# Side-chain swaps in a minibinder for the glycine cleavage system H protein

The target is the bacterial glycine cleavage system H protein.

Target sequence: MAEIYFTKEHEWVRLQDGVGVVGISEHAAQELGDVTFVELPKIGVKVGQFDLLGSIESVKAASDIFAPVSGTVVKVNGELEGAPELVNESPWDRGWMAWLELDDATELEKLMTEEQYACYLKSL

Starting binder sequence: SIYEEMVLRLYGEEGVRMYRNFVNTLERQGYRLSEEEFYRLFMEMMRRRMRRAWERSPMFRRFFGR

All structures and outcomes described here are computed predictions, and none has been measured.

## Q29F

With Q29F, computed binding goes up. In the binder's second helix, Gln29 lies against target Asp34 and Glu85 and hydrogen-bonds to the backbone of target Val35. Phe29 gives up that bond but keeps the other two neighbours and reaches target Asn88, so broader packing may outweigh the loss. This variant becomes the working design.

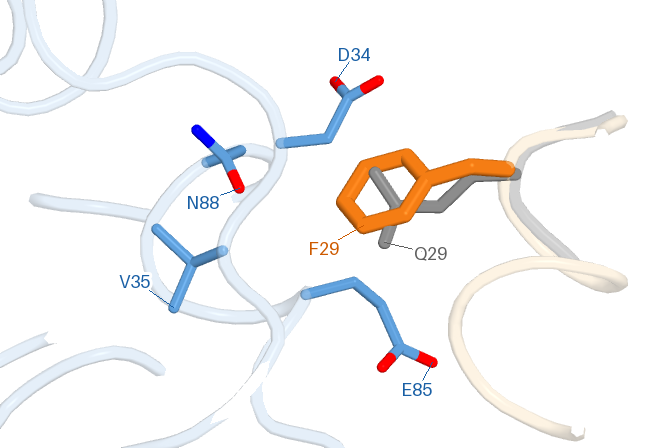
Q29F, with the old side chain in gray, the new one in orange, and target Asp34, Val35, Glu85 and Asn88 in blue. Here and below, any dashes link polar atoms that lie close in one sampled model; a bond that most other predictions lack is treated as absent in the text.

## M18D+F29N+R56T

M18D+F29N+R56T brings a large predicted loss. The variant cannot be placed reliably, so only the former contacts offer clues. Besides the Phe29 ring, the binder loses Met18, which rests on target Phe37, and Arg56, which touches target Leu52 and pairs with target Asp64.

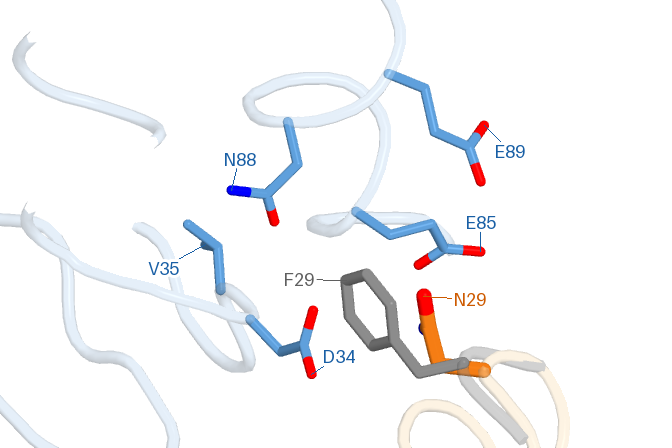
F29N beside target Asp34, Glu85, Asn88 and Glu89.

## Y31F

Predicted binding is much weaker with Y31F. Tyr31, in a binder loop, lies against target Asp34 and Val59 and hydrogen-bonds to the aspartate. Phenylalanine lacks only the hydroxyl, which suggests that this bond matters, although there is no dependable model of the new complex.

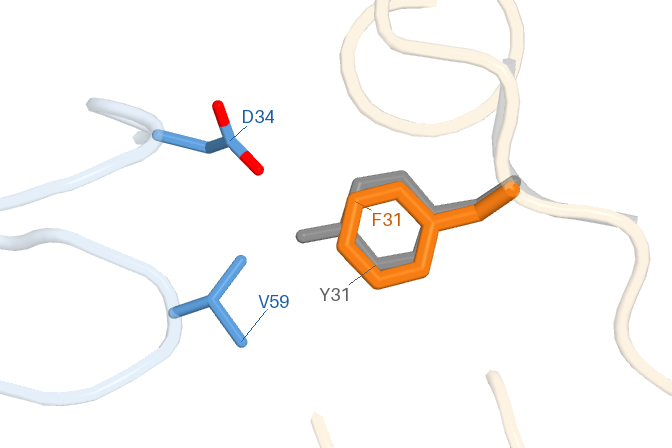
Y31F with target Asp34 and Val59.

## L8R+N21T+F29Q

L8R+N21T+F29Q makes a much poorer predicted binder. Binder Gln29 recovers its original contacts and gives up target Asn88. In the second helix, Thr21 touches target Gly82 but lacks the hydrogen bond from Asn21 to the backbone of target Glu81. Binder position 8 has no stable contact either way, making the other two swaps likelier causes.

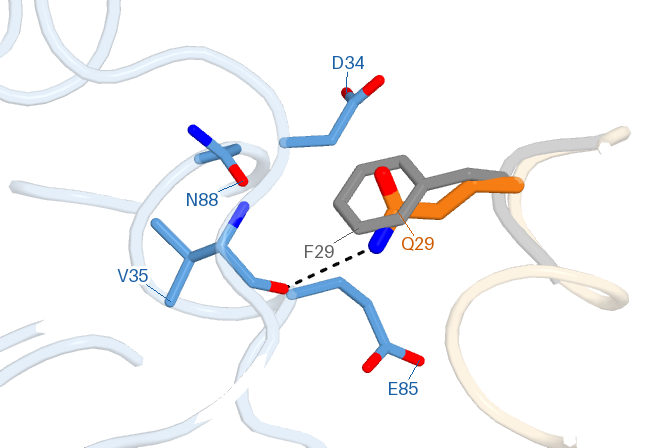
F29Q near target Asp34, Val35, Glu85 and Asn88.

## M18L+N21R+E35P

Computed binding goes down sharply with M18L+N21R+E35P. Binder Leu18 still meets target Phe37, while Arg21 trades the backbone hydrogen bond to target Glu81 for packing and a salt bridge with that residue. Binder position 35 makes no lasting contact, but proline could disturb the third helix. These effects cannot be separated.

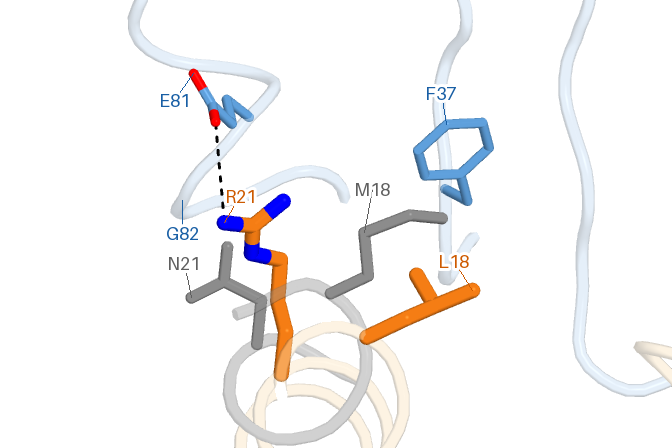
N21R and M18L with target Phe37, Glu81 and Gly82.

## R17K+T25V+F29R

R17K+T25V+F29R gives a predicted gain. Binder Arg29 leaves target Asn88, stays against Glu85 and forms salt bridges with target Asp34 and Glu89, so a positive charge plausibly suits this acidic patch better than a ring. Binder Val25, like threonine, touches target Pro84 and Glu85, but offers a wholly nonpolar surface. Position 17 has no stable contact before or after. No swap can be credited alone, and all three enter the working design.

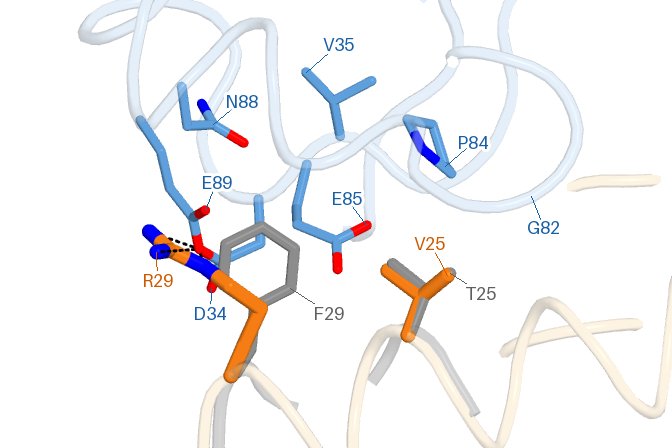
F29R and T25V among target Asp34, Pro84, Glu85 and Glu89.

## N21S+V25I+R56S

Predicted binding is far weaker after N21S+V25I+R56S. The binder's new serines appear too short to reach: Ser21 loses target Glu81 and Gly82, and Ser56 loses target Leu52 and the Asp64 salt bridge. Binder Ile25 retains target Pro84 but not Glu85.

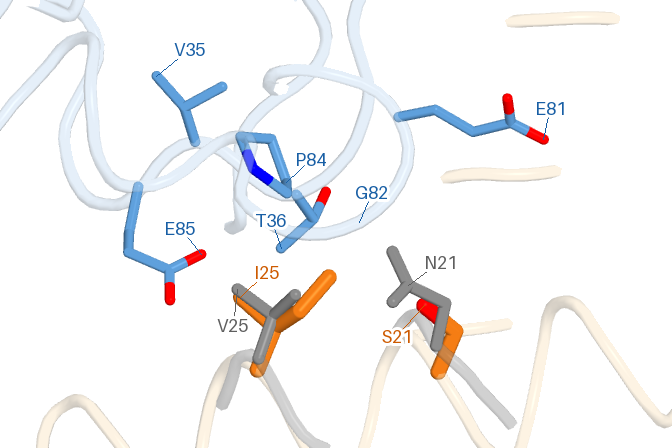
V25I and N21S near target Glu81, Gly82, Pro84 and Glu85.

## V25L+L26V+R56E

V25L+L26V+R56E causes a large predicted loss, with no trustworthy placement of the binder. Its Val25 and Leu26 normally cover target Pro84 and Glu85, and Thr36 and Val59, respectively, and reshaping them may spoil the fit. Binder Glu56 could also repel target Asp64, which arginine attracts.

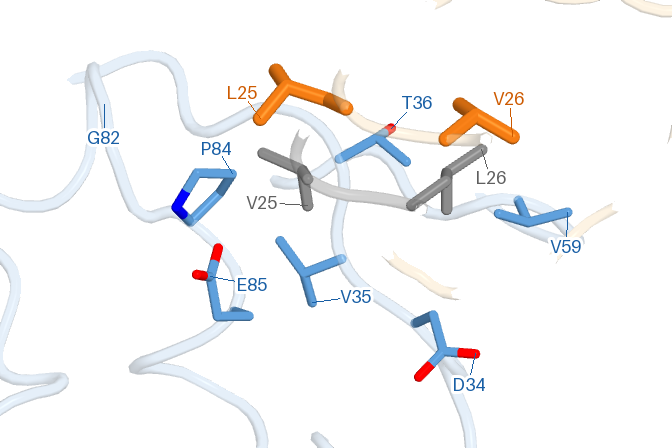
V25L and L26V with target Thr36, Val59, Pro84 and Glu85.

## G65L

G65L leaves computed binding essentially unchanged. Neither residue makes a lasting target contact from this loop at the binder's C-terminal end, so the added hydrophobic group probably has nothing to engage. The working design keeps glycine.

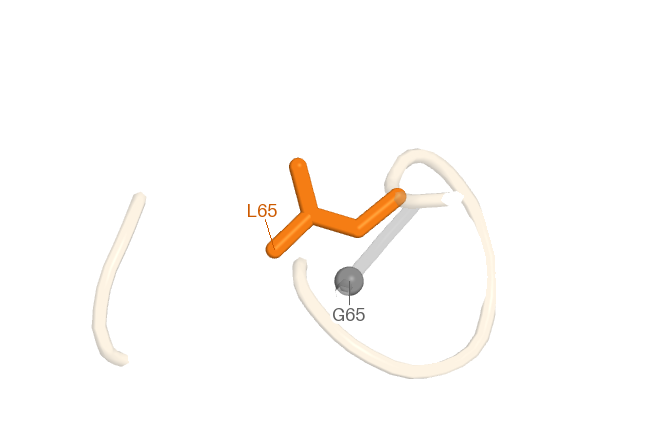
G65L, with no target residue near enough to draw.

## R9E

With R9E, predicted binding stays about level. This position in the binder's first helix has no stable target contact with either charge. Elsewhere, binder Arg52 loses its salt bridge to target Glu57 without evident cost. The swap is not carried forward.

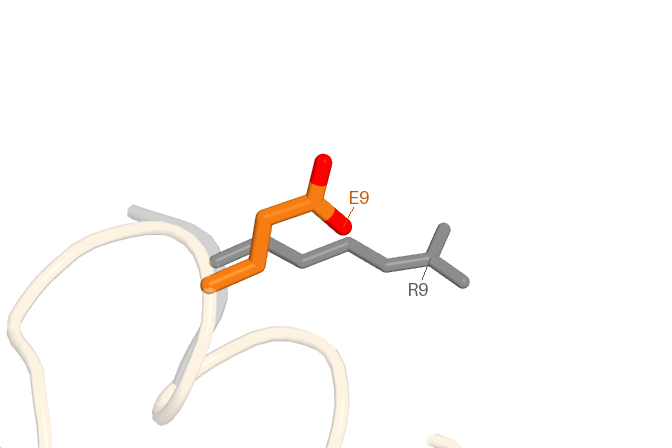
R9E, with no target residue within drawing range.

## V25H+R28L+L41F

V25H+R28L+L41F yields a far poorer predicted binder whose position on the target is uncertain. Leucine cannot reproduce binder Arg28's salt bridge to target Glu85 or its hydrogen bond to the Gly82 backbone. Histidine may crowd the site of binder Val25, while Leu41, in the third helix, only grazes target Val59 to begin with.

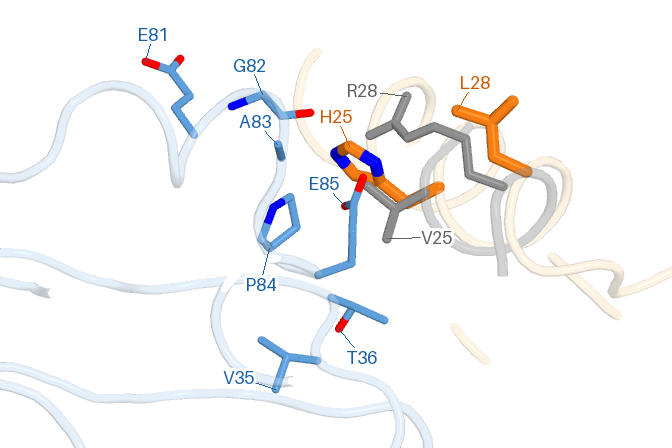
V25H and R28L beside target Gly82, Pro84 and Glu85.

## L26A+R29P+R52K

Computed binding goes down steeply with L26A+R29P+R52K, and no reliable complex emerges. Alanine trims the binder's packing surface at position 26, while proline removes the Arg29 charge and may distort the second helix. Lysine stays positive but may not span target Glu57 and Asp64 as binder Arg52 does.

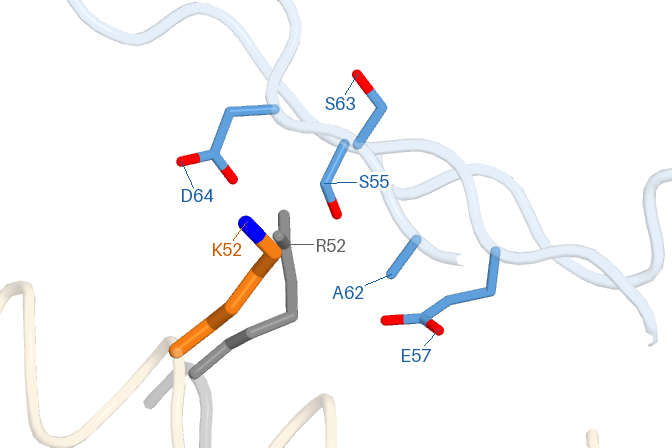
R52K with target Glu57, Ala62, Ser63 and Asp64.

## V25A+Y31Q+M45S

Predicted binding is weaker with V25A+Y31Q+M45S. Binder Ala25 keeps target Pro84 but loses Glu85. Binder Gln31 still hydrogen-bonds to target Asp34, without the ring's packing there and against Val59. In the third helix, Ser45 replaces methionine's packing against target Phe37 and Glu57 with a hydrogen bond to Glu57. Polar bonds seem not to compensate for the surface removed.

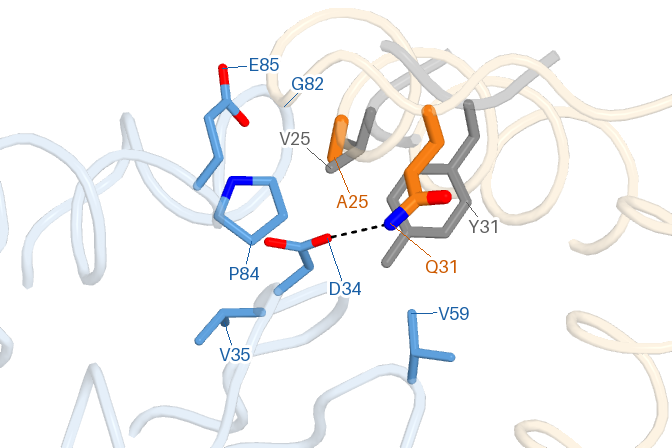
V25A and Y31Q near target Asp34, Val59, Pro84 and Glu85.

## R28Y+M45F+R52T

A large predicted loss follows R28Y+M45F+R52T. The new contacts cannot be read with confidence, but the binder gives up two arginines that pair with target Glu85, Glu57 and Asp64. A rigid ring may also fit against target Phe37 less easily than the binder's flexible Met45.

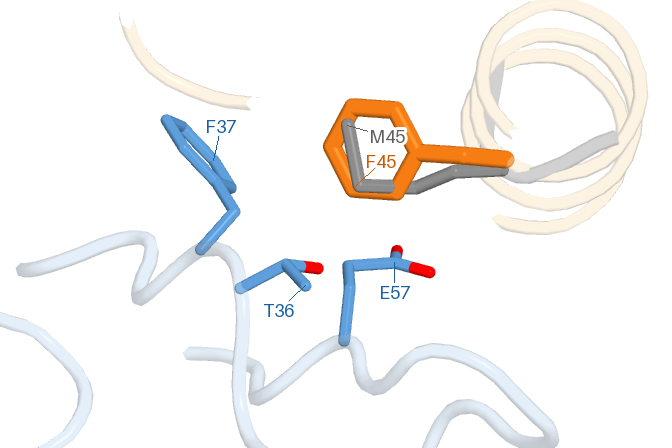
M45F beside target Thr36, Phe37 and Glu57.

## L26I+R29P+R48K

L26I+R29P+R48K is a much poorer predicted binder, with no well-defined docking. Proline again threatens the second helix, and isoleucine alters the shape facing target Thr36 and Val59. Binder Arg48 pairs with target Glu57 while hydrogen-bonding to the Ser58 backbone, a double role that lysine may fill poorly.

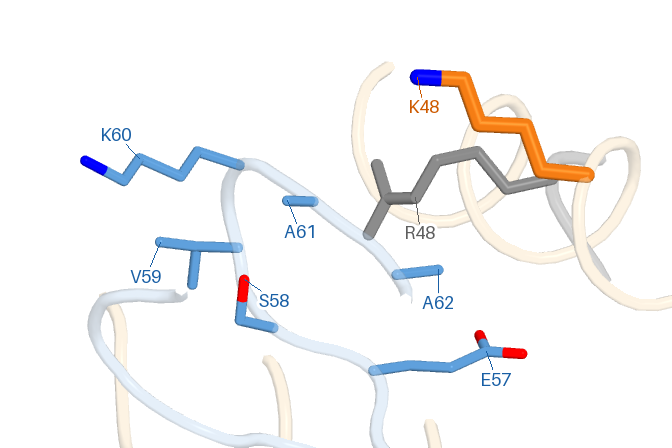
R48K with target Glu57, Ser58 and Ala61.

## N21T+R29N+E55L

With N21T+R29N+E55L, computed binding goes down markedly. Binder Thr21 again touches target Gly82 without bonding to the Glu81 backbone. The short, neutral Asn29 only brushes target Asp34 and Glu85, and both of arginine's salt bridges disappear. Binder position 55 makes no lasting contact and probably matters less.

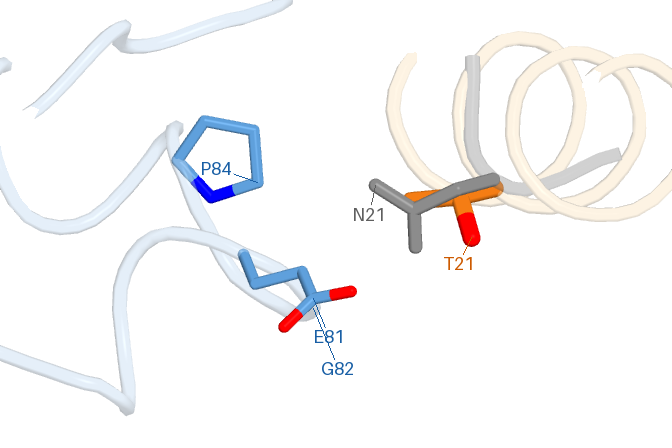
N21T near target Glu81, Gly82 and Pro84.

## N21T+V25T+R29Q

N21T+V25T+R29Q produces a large predicted loss. Binder Thr25 keeps valine's neighbours, while Gln29 exchanges the salt bridges for packing against target Asp34 and a hydrogen bond to the Val35 backbone. Binder Thr21 once more lacks the bond to target Glu81, which may compound the loss of charge pairing.

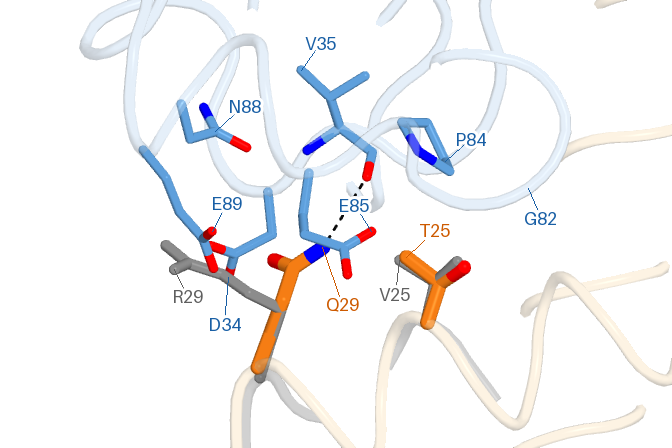
R29Q and V25T among target Asp34, Val35, Pro84, Glu85 and Glu89.

## N21Y+V25Y+L41F

Predicted binding is much weaker for N21Y+V25Y+L41F, and the complex is too uncertain to interpret. Binder Asn21 and Val25 are compact residues set against the target helix bearing Glu81 to Glu85, where two tyrosines may not fit. The contribution of L41F is unknown.

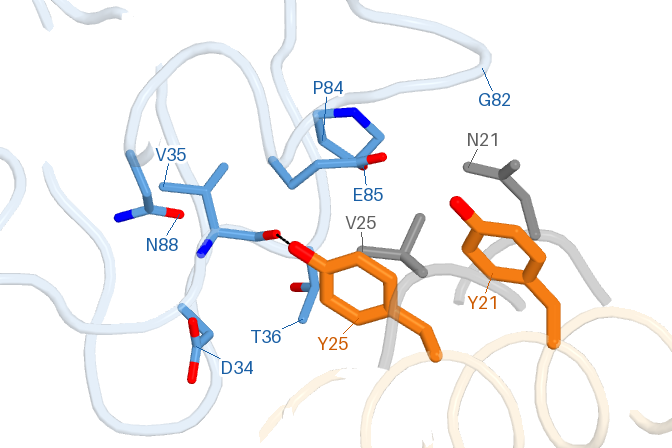
V25Y and N21Y beside target Gly82, Pro84 and Glu85.

## F22V

Computed binding goes down with F22V. Both side chains touch target Thr36 from the binder's second helix, so the contacts alone do not explain the result. The larger ring may fill the space better or support the binder's own fold.

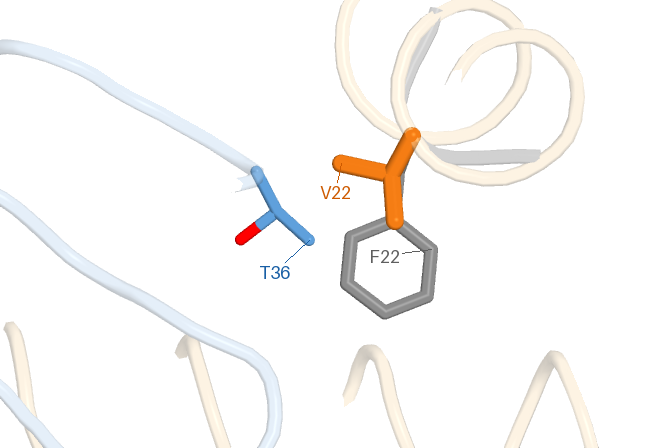
F22V with target Thr36.

## What the predictions favor

The best design overall carries R17K+T25V+Q29R relative to the start, with Arg29 having superseded Phe29, and its predicted binding is far stronger than that of the starting design.

Final binder sequence: SIYEEMVLRLYGEEGVKMYRNFVNVLERRGYRLSEEEFYRLFMEMMRRRMRRAWERSPMFRRFFGR

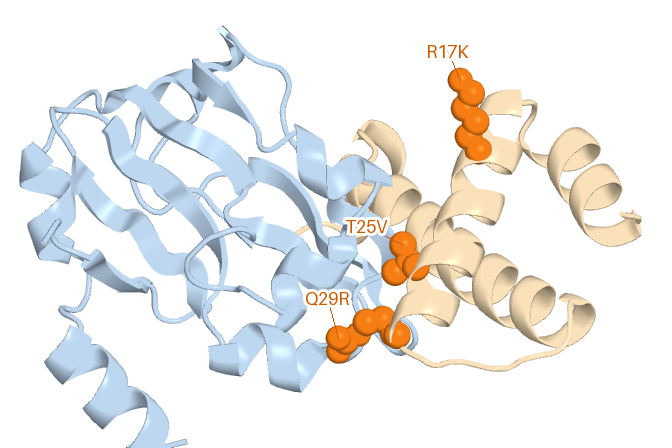
The final complex, with the target in pale blue, the binder in pale orange and the side chains that differ from the start as orange spheres.

The predictions favor a binder that meets this target's acidic residues with arginines. On the binder's second helix, Arg28 pairs with target Glu85, and Arg29 with target Asp34 and Glu89. On the third, Arg48, Arg52 and Arg56 engage target Glu57 and Asp64 between them.

Close packing accompanies these charges. Binder Met18, Met45 and Arg49 lie against target Phe37, binder Phe22 and Leu26 cover target Thr36, and a compact Val25 meets target Pro84. Single swaps support phenylalanine over valine at binder position 22, and tyrosine, with its hydrogen bond to target Asp34, over phenylalanine at 31. Binder Asn21 also appears preferred, probably for its bond to the target Glu81 backbone, although it is never changed alone.

The predictions argue against removing the interface arginines or the Tyr31 hydroxyl, shrinking the packing residues, adding bulk at binder positions 21 and 25, and placing proline in the helices, though most of this evidence comes from combined swaps. The changes at binder positions 9 and 65, away from the interface, offer no predicted benefit.